# Side-chain chemistry of a minibinder against an archaeal LEA type 2 family protein

The site on this archaeal LEA type 2 family protein posed a mixed chemical problem. It combined a strand offering backbone hydrogen bonds with a helical surface on which hydrophobic side chains lay among acids and amides. A 64-residue minibinder had to accommodate both.

Target sequence: MITGFSILNVEGKIDSSDALARQRFPRLNINIDKVSTAGAKLDVEYTFEADYHDGETKDSKRIGHIKLNGVVEVTESKDETTKVLEKWNKDHVLPINLAEEIINGLNFRCSATGTLVAYSLGLIPPLVISTTKIQEGPQNK

Starting binder: SEEERERRVRRAFRRYMRDNGEDPDVDEIETFGDFMFITANGDLYVAVEIDDDDDFQFIRVRFN

Predicted complex (target, then binder):
């Protein structure tokens, strides 16, 4: 369970201001940089990135970038934290249920700060949310 | 259906990978929670459905 979240570094940059009108939704990356433990807590160091281009392909021009670094604190049982850390140290992977929880938490929290940075720079908010289509008749008949 | 949704995300992911100049082959797709997890080229990708028109967004996840 996520019990702590911090952003320790916030970076935003525009590489090409005249290409902003052609910007596309950013390419999003989450990096899990390091996993360590303090008792029954896991400290997960992360990097969230949004890379803005003026097209969809790899040949498109990069026009801006948002980068956030920080730490997510996850509280588990002592036995679970030991197993997770051993697997991370050996294989550099996380169990899928823990990974889903962390990625969901990072997406929610980092997109909020990312939106503030994006607004300041004229970039599209790096927000990924599932939408529910609402279909309603034009009237209640 | 979940099977139809998986087919749609697989199609969208292949396009996304080709656009990024990456090999579009998918090793595994697994649904967990609100996400579809895609393993490809040694990386993990998270797919989120934006609407019901086969519009997906992808987040690349790397374990360093």
């Amino acid at each position: 369970m996520i019990t702590g979240f911090s952003i320790l570094n916030v970076e935003g940059k525009i590489d090409s201001s005249d290409a902003l009108a052609r910007q596309r939704f950013p390419r999003l990356n989450i990096n899990i940089d390091k996993v360590s433990t303090a008792g029954a807590k896991l400290d997960v160091e992360y990097t969230f990135e949004a890379d803005y281009h003026d097209g969809e392909t790899k040949d498109s021009k990069r026009i801006g970038h948002i980068k956030l670094n920080g730490v997510v604190e996850v509280t588990e049982s002592k036995d679970e934290t030991t197993k997770v850390l051993e697997k991370w140290n050996k294989d550099h992977v996380l169990p899928i249920n823990l990974a889903e929880e962390i990625i969901n938490g990072l997406n929610f929290r980092c997109s909020a700060t990312g939106t503030l940075v994006a607004y300041s720079l004229g970039l599209i908010p790096p927000l990924v949310i599932s939408t529910t289509k609402i279909q309603e008749g034009p009237q209640n008949k | 259906s979940e099977e139809e949704r998986e087919r749609r995300v697989r199609r969208a992911f292949r396009r996304y990978m080709r656009d990024n100049g990456e090999d579009p082959d998918v090793d595994e797709i697994e649904t967990f929670g609100d996400f579809m997890f895609i393993t490809a080229n040694g990386d993990l990708y998270v797919a989120v459905e934006i609407d019901d028109d086969d519009d997906f967004q992808f987040i690349r996840v790397r374990f360093n």

All structures and outcomes were computed from models of the binding interface, and none was measured. In the starting model, binder strand 4 paired with target L28, I30 and I32, while binder strands 1 to 3 covered the target helix bearing I96, E100 and I103. Each design was made by mutating the template, the best binder up to that point, and was compared with it.

## 1. I50L and I59V

With I50L and I59V, predicted binding deteriorated. In the starting binder, loop residue I50 made a backbone hydrogen bond to target T131, and I59 on strand 4 rested against target L28, I30 and N107. The variant could not be placed reliably, so its contacts offered no explanation.

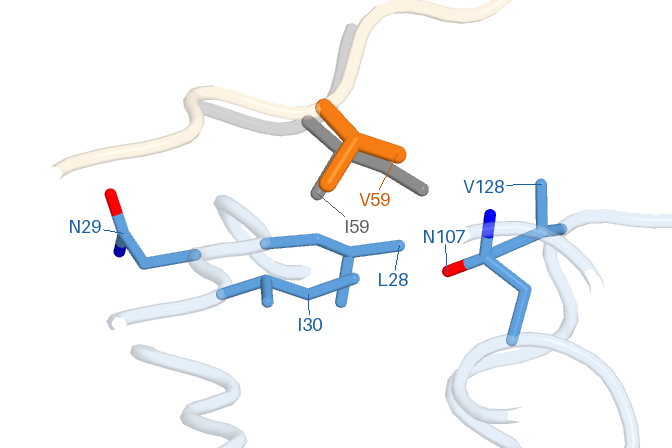
I59V beside target L28, I30 and N107, with the old side chain gray, the new one orange and target residues blue. Throughout, dashed lines are the polar contacts of just the one model drawn; the text counts only contacts that most of the models share.

## 2. N20Y and F32V

Following N20Y and F32V, the complex was predicted to be more stable. On helix 1, N20 had only grazed target R27 and K58, whereas tyrosine lay against R27, as aromatic rings often do with arginine. On strand 1, valine kept the contact with target E100 but gave up I96 and N97. Binder F35 and F37 both reached target I103, perhaps because the sheet settled differently. Neither mutation could be credited alone, and both entered the template.

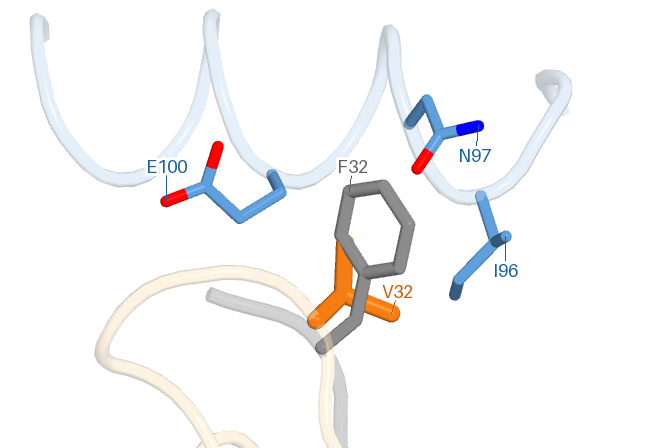
F32V with target I96, N97 and E100.

## 3. Y20D, D52N and N64Y

Relative to the template, Y20D, D52N and N64Y weakened the modelled association. D20 replaced ring packing on target R27 with a salt bridge, and loop residue 52 lost its hydrogen bond to target Q135. The terminal tyrosine touched target N31 but forfeited the hydrogen bond to D33. The new charge pair apparently did not make up for these losses.

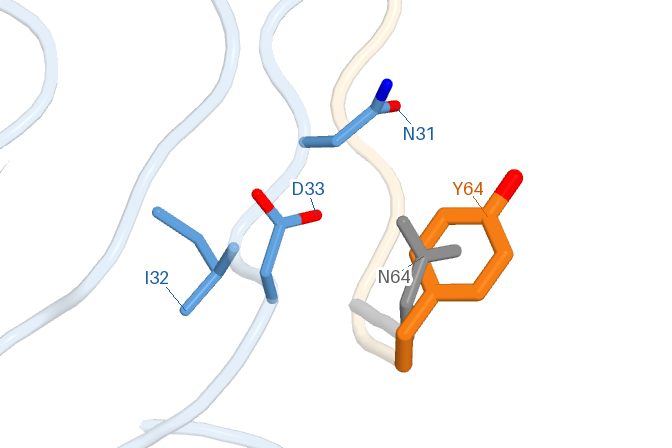
N64Y with target N31, I32 and D33.

## 4. E30M and R62F

Introducing E30M and R62F gave a decline in predicted binding. Methionine on strand 1 leaned on target I96, which glutamate had only brushed. F62 kept the strand pairing and covered target N29 and N31, while binder R60 lost its hydrogen bond to N29. Covering polar amides with a nonpolar ring may have cost more than the added packing returned.

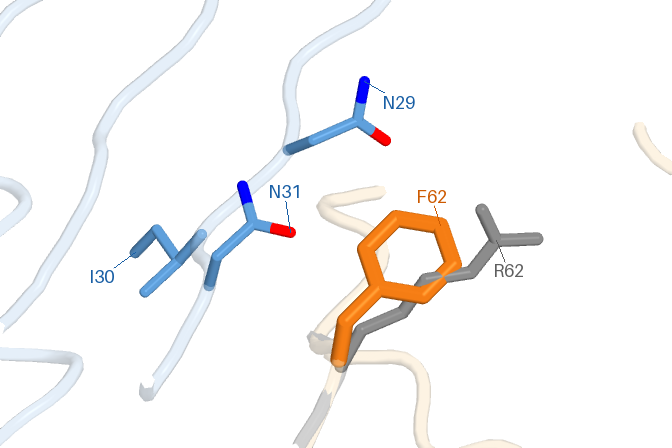
R62F with target N29, I30 and N31.

## 5. M17D and F58L

Placed in the template, M17D and F58L shifted predicted binding very unfavorably, leaving no dependable model of the complex. M17 on helix 1 and F58 on strand 4 had made only marginal contact with target R27 and L28, respectively. These hydrophobic residues may instead have supported the binder's own fold.

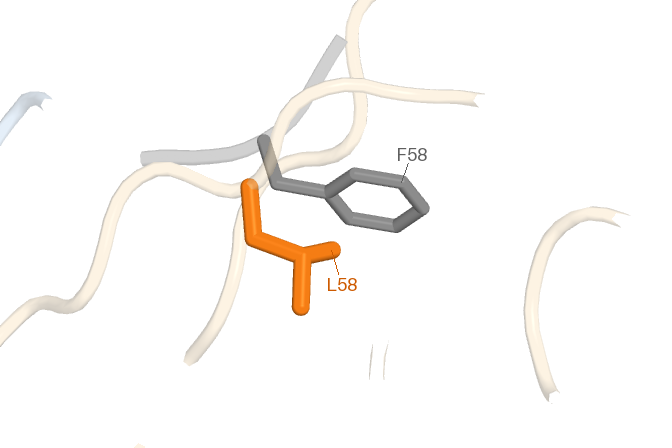
F58L, with no target residue near enough to be drawn.

## 6. E4D and I59K

Following E4D and I59K, the target was expected to be bound far worse than by the template, and the binding mode was uncertain. E4 on helix 1 had no persistent target contact. Suspicion therefore fell on I59K, which would put a charge against hydrophobic target L28 and I30.

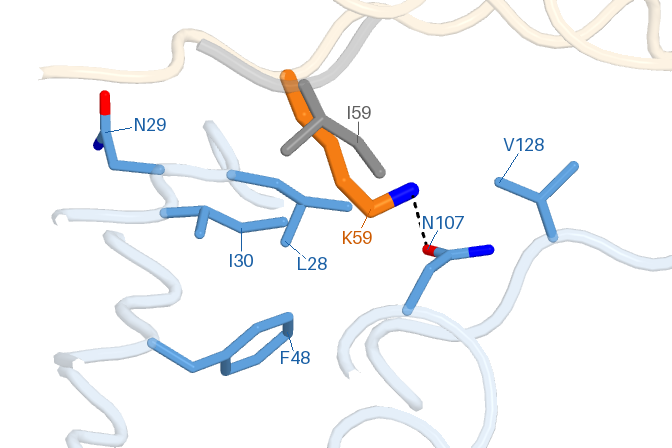
I59K with target L28, I30, N107 and V128.

## 7. D52N

With D52N alone, predicted binding held roughly steady, and the template was kept. The hydrogen bond to target Q135 disappeared, as did the one from binder I50 to target T131. These loop contacts seemed dispensable, which pointed to Y20D or N64Y as the likelier liability in design 3.

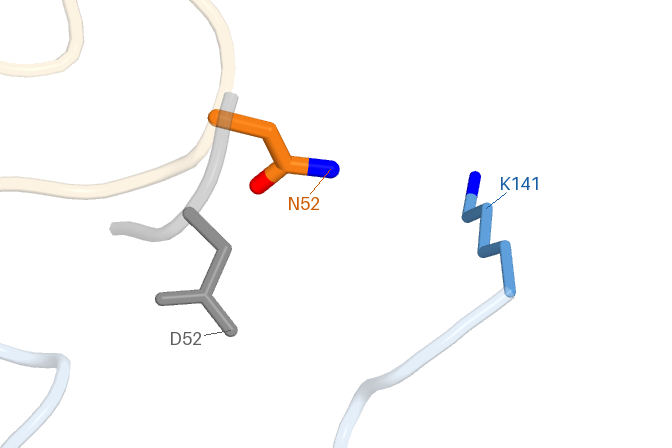
D52N near target K141, with the old binder laid onto the new pose.

## 8. E22R and D53W

After E22R and D53W, the modelled complex was less stable. Loop residue E22 had formed a salt bridge with target R27, which a second arginine could not do. Neither aspartate nor tryptophan at loop position 53 engaged the target, and binder F35 slipped off target I103. The lost charge pair was a plausible cause.

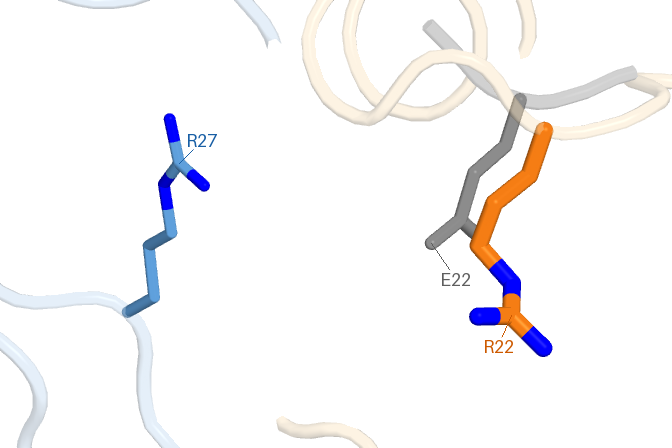
E22R with target R27.

## 9. V32E, I59V and R62A

Compared with the template, V32E, I59V and R62A greatly weakened the predicted association. E32 brought a negative charge next to target E100, and binder F35 and F37 lost hydrophobic contacts with the target helix, suggesting that repulsion had displaced the sheet. V59 exchanged target N107 for N29 and V128. A62 preserved the backbone pairing, which needs no long side chain.

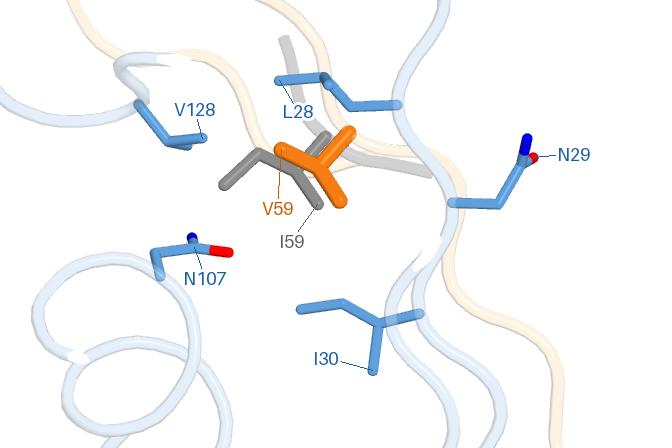
I59V with target L28, N29, I30, N107 and V128.

## 10. E30D

Introducing E30D produced a decline in computed binding. The shorter acid lost glutamate's light touch on target I96, and binder F35 lost target I103. Binder D19 regained a backbone bond to target K58, apparently without compensating. Reach may have mattered at position 30, although these small changes explained the result only partly.

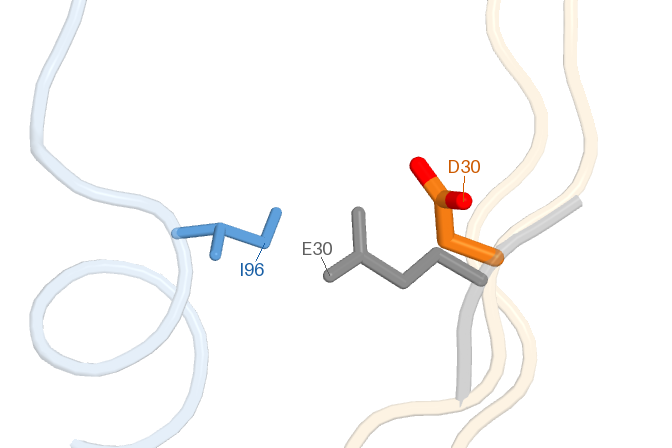
E30D with target I96.

## 11. F63Y

F63Y, when placed in the template, shifted predicted binding favorably. The ring on strand 4 stayed against target I32, W88, V93 and L94 and now also met H92. Tyrosine probably suited this pocket because it preserved the hydrophobic packing while presenting a hydroxyl to a more polar rim. The mutation was carried forward.

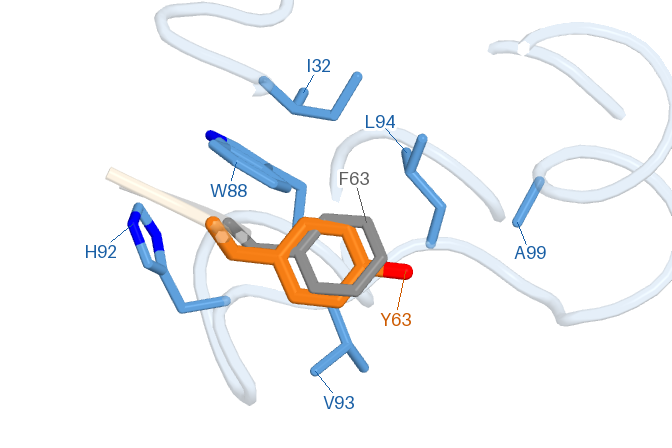
F63Y with target I32, W88, H92, V93 and L94.

## 12. F35I and R60E

Following F35I and R60E, the target was expected to be bound about as well as by the template, which was retained. On strand 2, isoleucine kept target E100 but lost N104, while binder F37 gained target A99. E60 preserved the strand pairing and removed a positive charge near target R27, but surrendered packing against R27 and a hydrogen bond to target N29.

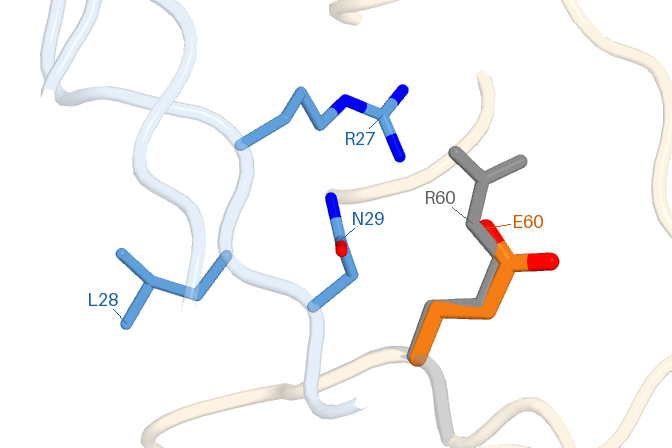
R60E with target R27, L28 and N29.

## 13. R60E

With R60E alone, modelled binding deteriorated. Position 60 again lost its side-chain contacts with target R27 and N29, and the salt bridge from binder E22 to R27 also broke. Arginine's contacts seemed to outweigh its like-charge penalty. By inference, F35I had offset this cost in design 12.

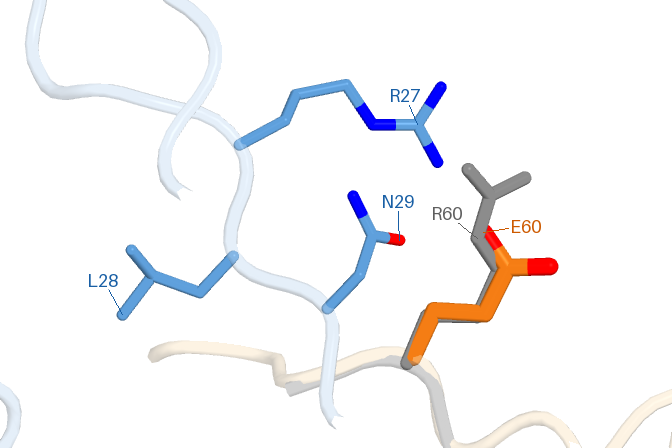
R60E as a single mutation, with target R27, L28 and N29.

## 14. F35I, V48F and Q57L

Following F35I, V48F and Q57L, the complex was computed to be more stable. On strand 3, V48 had touched target V128 and S130, whereas the larger phenylalanine lay against N104 and N107 of the target helix. On strand 4, L57 kept target F25 and exchanged V128 for L28, giving a nonpolar side chain nonpolar neighbors. I35 again released target N104, possibly making room for the new ring. Individual contributions were unresolved, and all three entered the template.

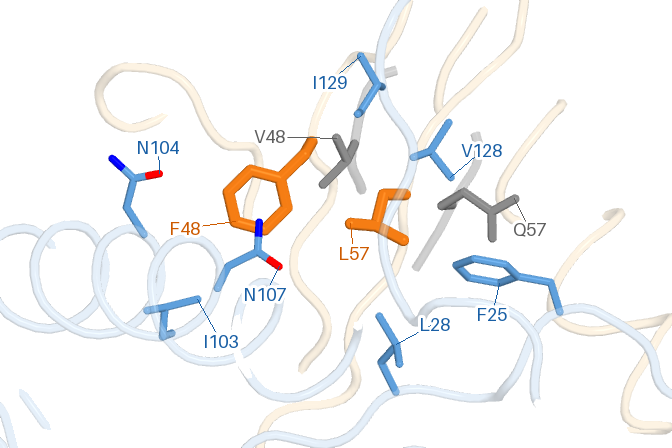
V48F and Q57L with target F25, L28, N104, N107 and V128.

## 15. I35L

Relative to the template, I35L left the predicted association essentially unaltered. Leucine touched target N104 as well as E100, while binder Y20 lost a hydrogen bond to the backbone of target R27. Either aliphatic isomer seemed acceptable, and isoleucine was kept.

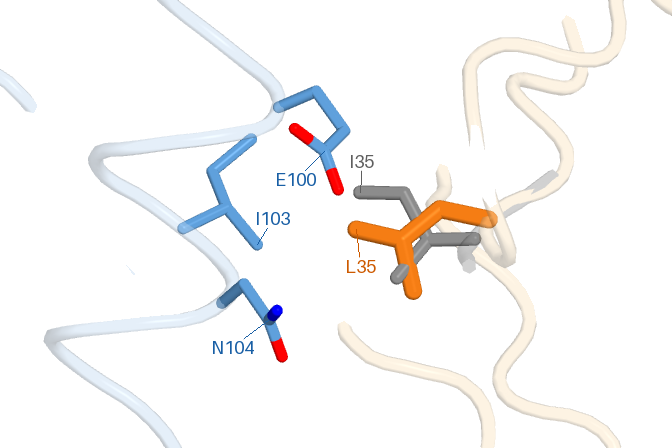
I35L with target E100, I103 and N104.

## 16. M17W and F48T

Introducing M17W and F48T brought a large decline in predicted binding. Threonine lost the ring's contacts with target N104 and N107, and W17 made no lasting target contact. Binder Y16, D19 and Y20 also lost interactions with target R24 or R27. The bulky tryptophan may have disturbed helix 1, so both mutations were plausible culprits.

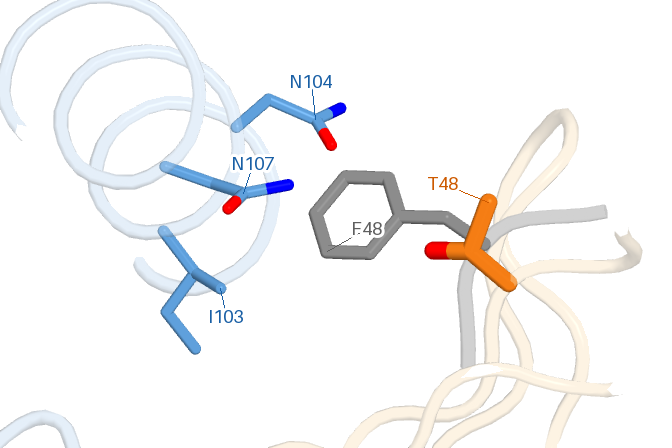
F48T with target I103, N104 and N107.

## 17. F48G and I59V

Placed in the template, F48G and I59V shifted modelled binding very unfavorably. Glycine offered no side chain to target N104 and N107, and V59 also fell short of N107. Binder F37 lost target I103, and binder I50 lost target V128 and S130. Shrinking both residues probably hollowed out the center of the interface.

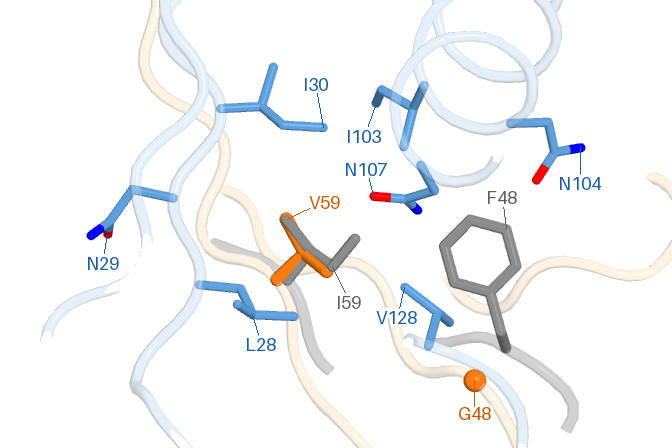
I59V and F48G with target L28, I30, N104 and N107.

## 18. Y20H and F37I

Following Y20H and F37I, the target was expected to be bound worse than by the template. Histidine stayed against target R27 but lost R24 and the hydrogen bond to the R27 backbone. On strand 2, F37 had spanned target I96, A99, E100 and I103, while isoleucine reached only I96. Both replacements were smaller, and reduced coverage was the likely cost.

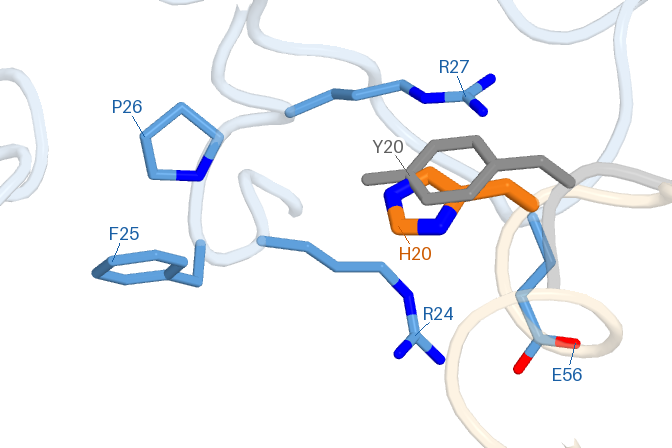
Y20H with target R24, F25, P26 and R27.

## 19. G33S, F48V and Y63F

With G33S, F48V and Y63F, predicted binding deteriorated sharply, and no trustworthy pose emerged. Two mutations reversed earlier accepted changes, removing the ring at target N104 and N107 and the hydroxyl near target H92. G33 had scarcely contacted target E100, but its loop may have needed glycine's flexibility. The effects could not be separated.

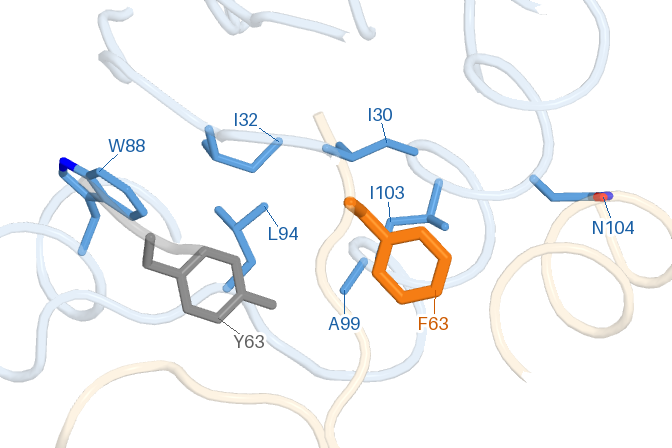
Y63F with target I32, W88 and L94, with the variant laid onto the earlier design's pose.

## What the predictions favored

Design 14 was the best overall, carrying N20Y, F32V, F35I, V48F, Q57L and F63Y. Its interface was modelled with confidence, and it was predicted to bind far better than the starting binder.

Final binder: SEEERERRVRRAFRRYMRDYGEDPDVDEIETVGDIMFITANGDLYVAFEIDDDDDFLFIRVRYN

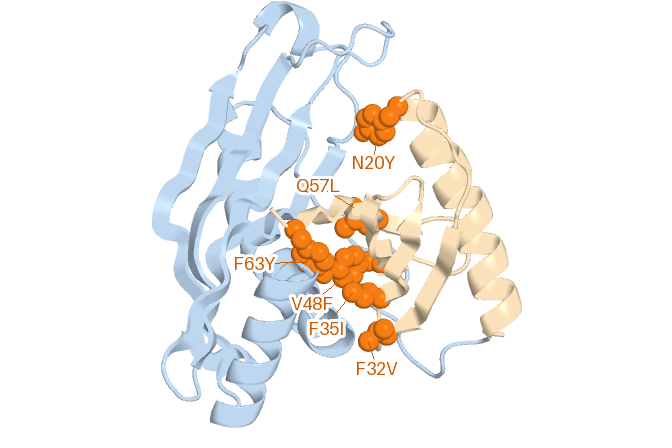
The final complex, with the target pale blue, the binder pale orange and side chains that differ from the start as orange spheres.

The predictions favored a binder that paired residues 60, 62 and 64 with the target strand and set hydrophobic side chains alongside. These were L57 against target F25 and L28, I59 against target L28, I30 and N107, and Y63 in the pocket around target W88. Over the target helix, they favored phenylalanine at binder positions 37 and 48, a small uncharged residue at 32, and isoleucine or leucine at 35. Target R27 was best served by binder Y20, E22 and R60. Single mutations directly supported Y63, R60 and E30, while the other preferences were inferred from combinations.

The models argued against an acid facing target E100, a positive charge at binder position 22 or 59, and smaller side chains at 20, 30, 37, 48 or 59. They also advised caution with binder M17, G33 and F58, which hardly contacted the target but may have held the binder in shape.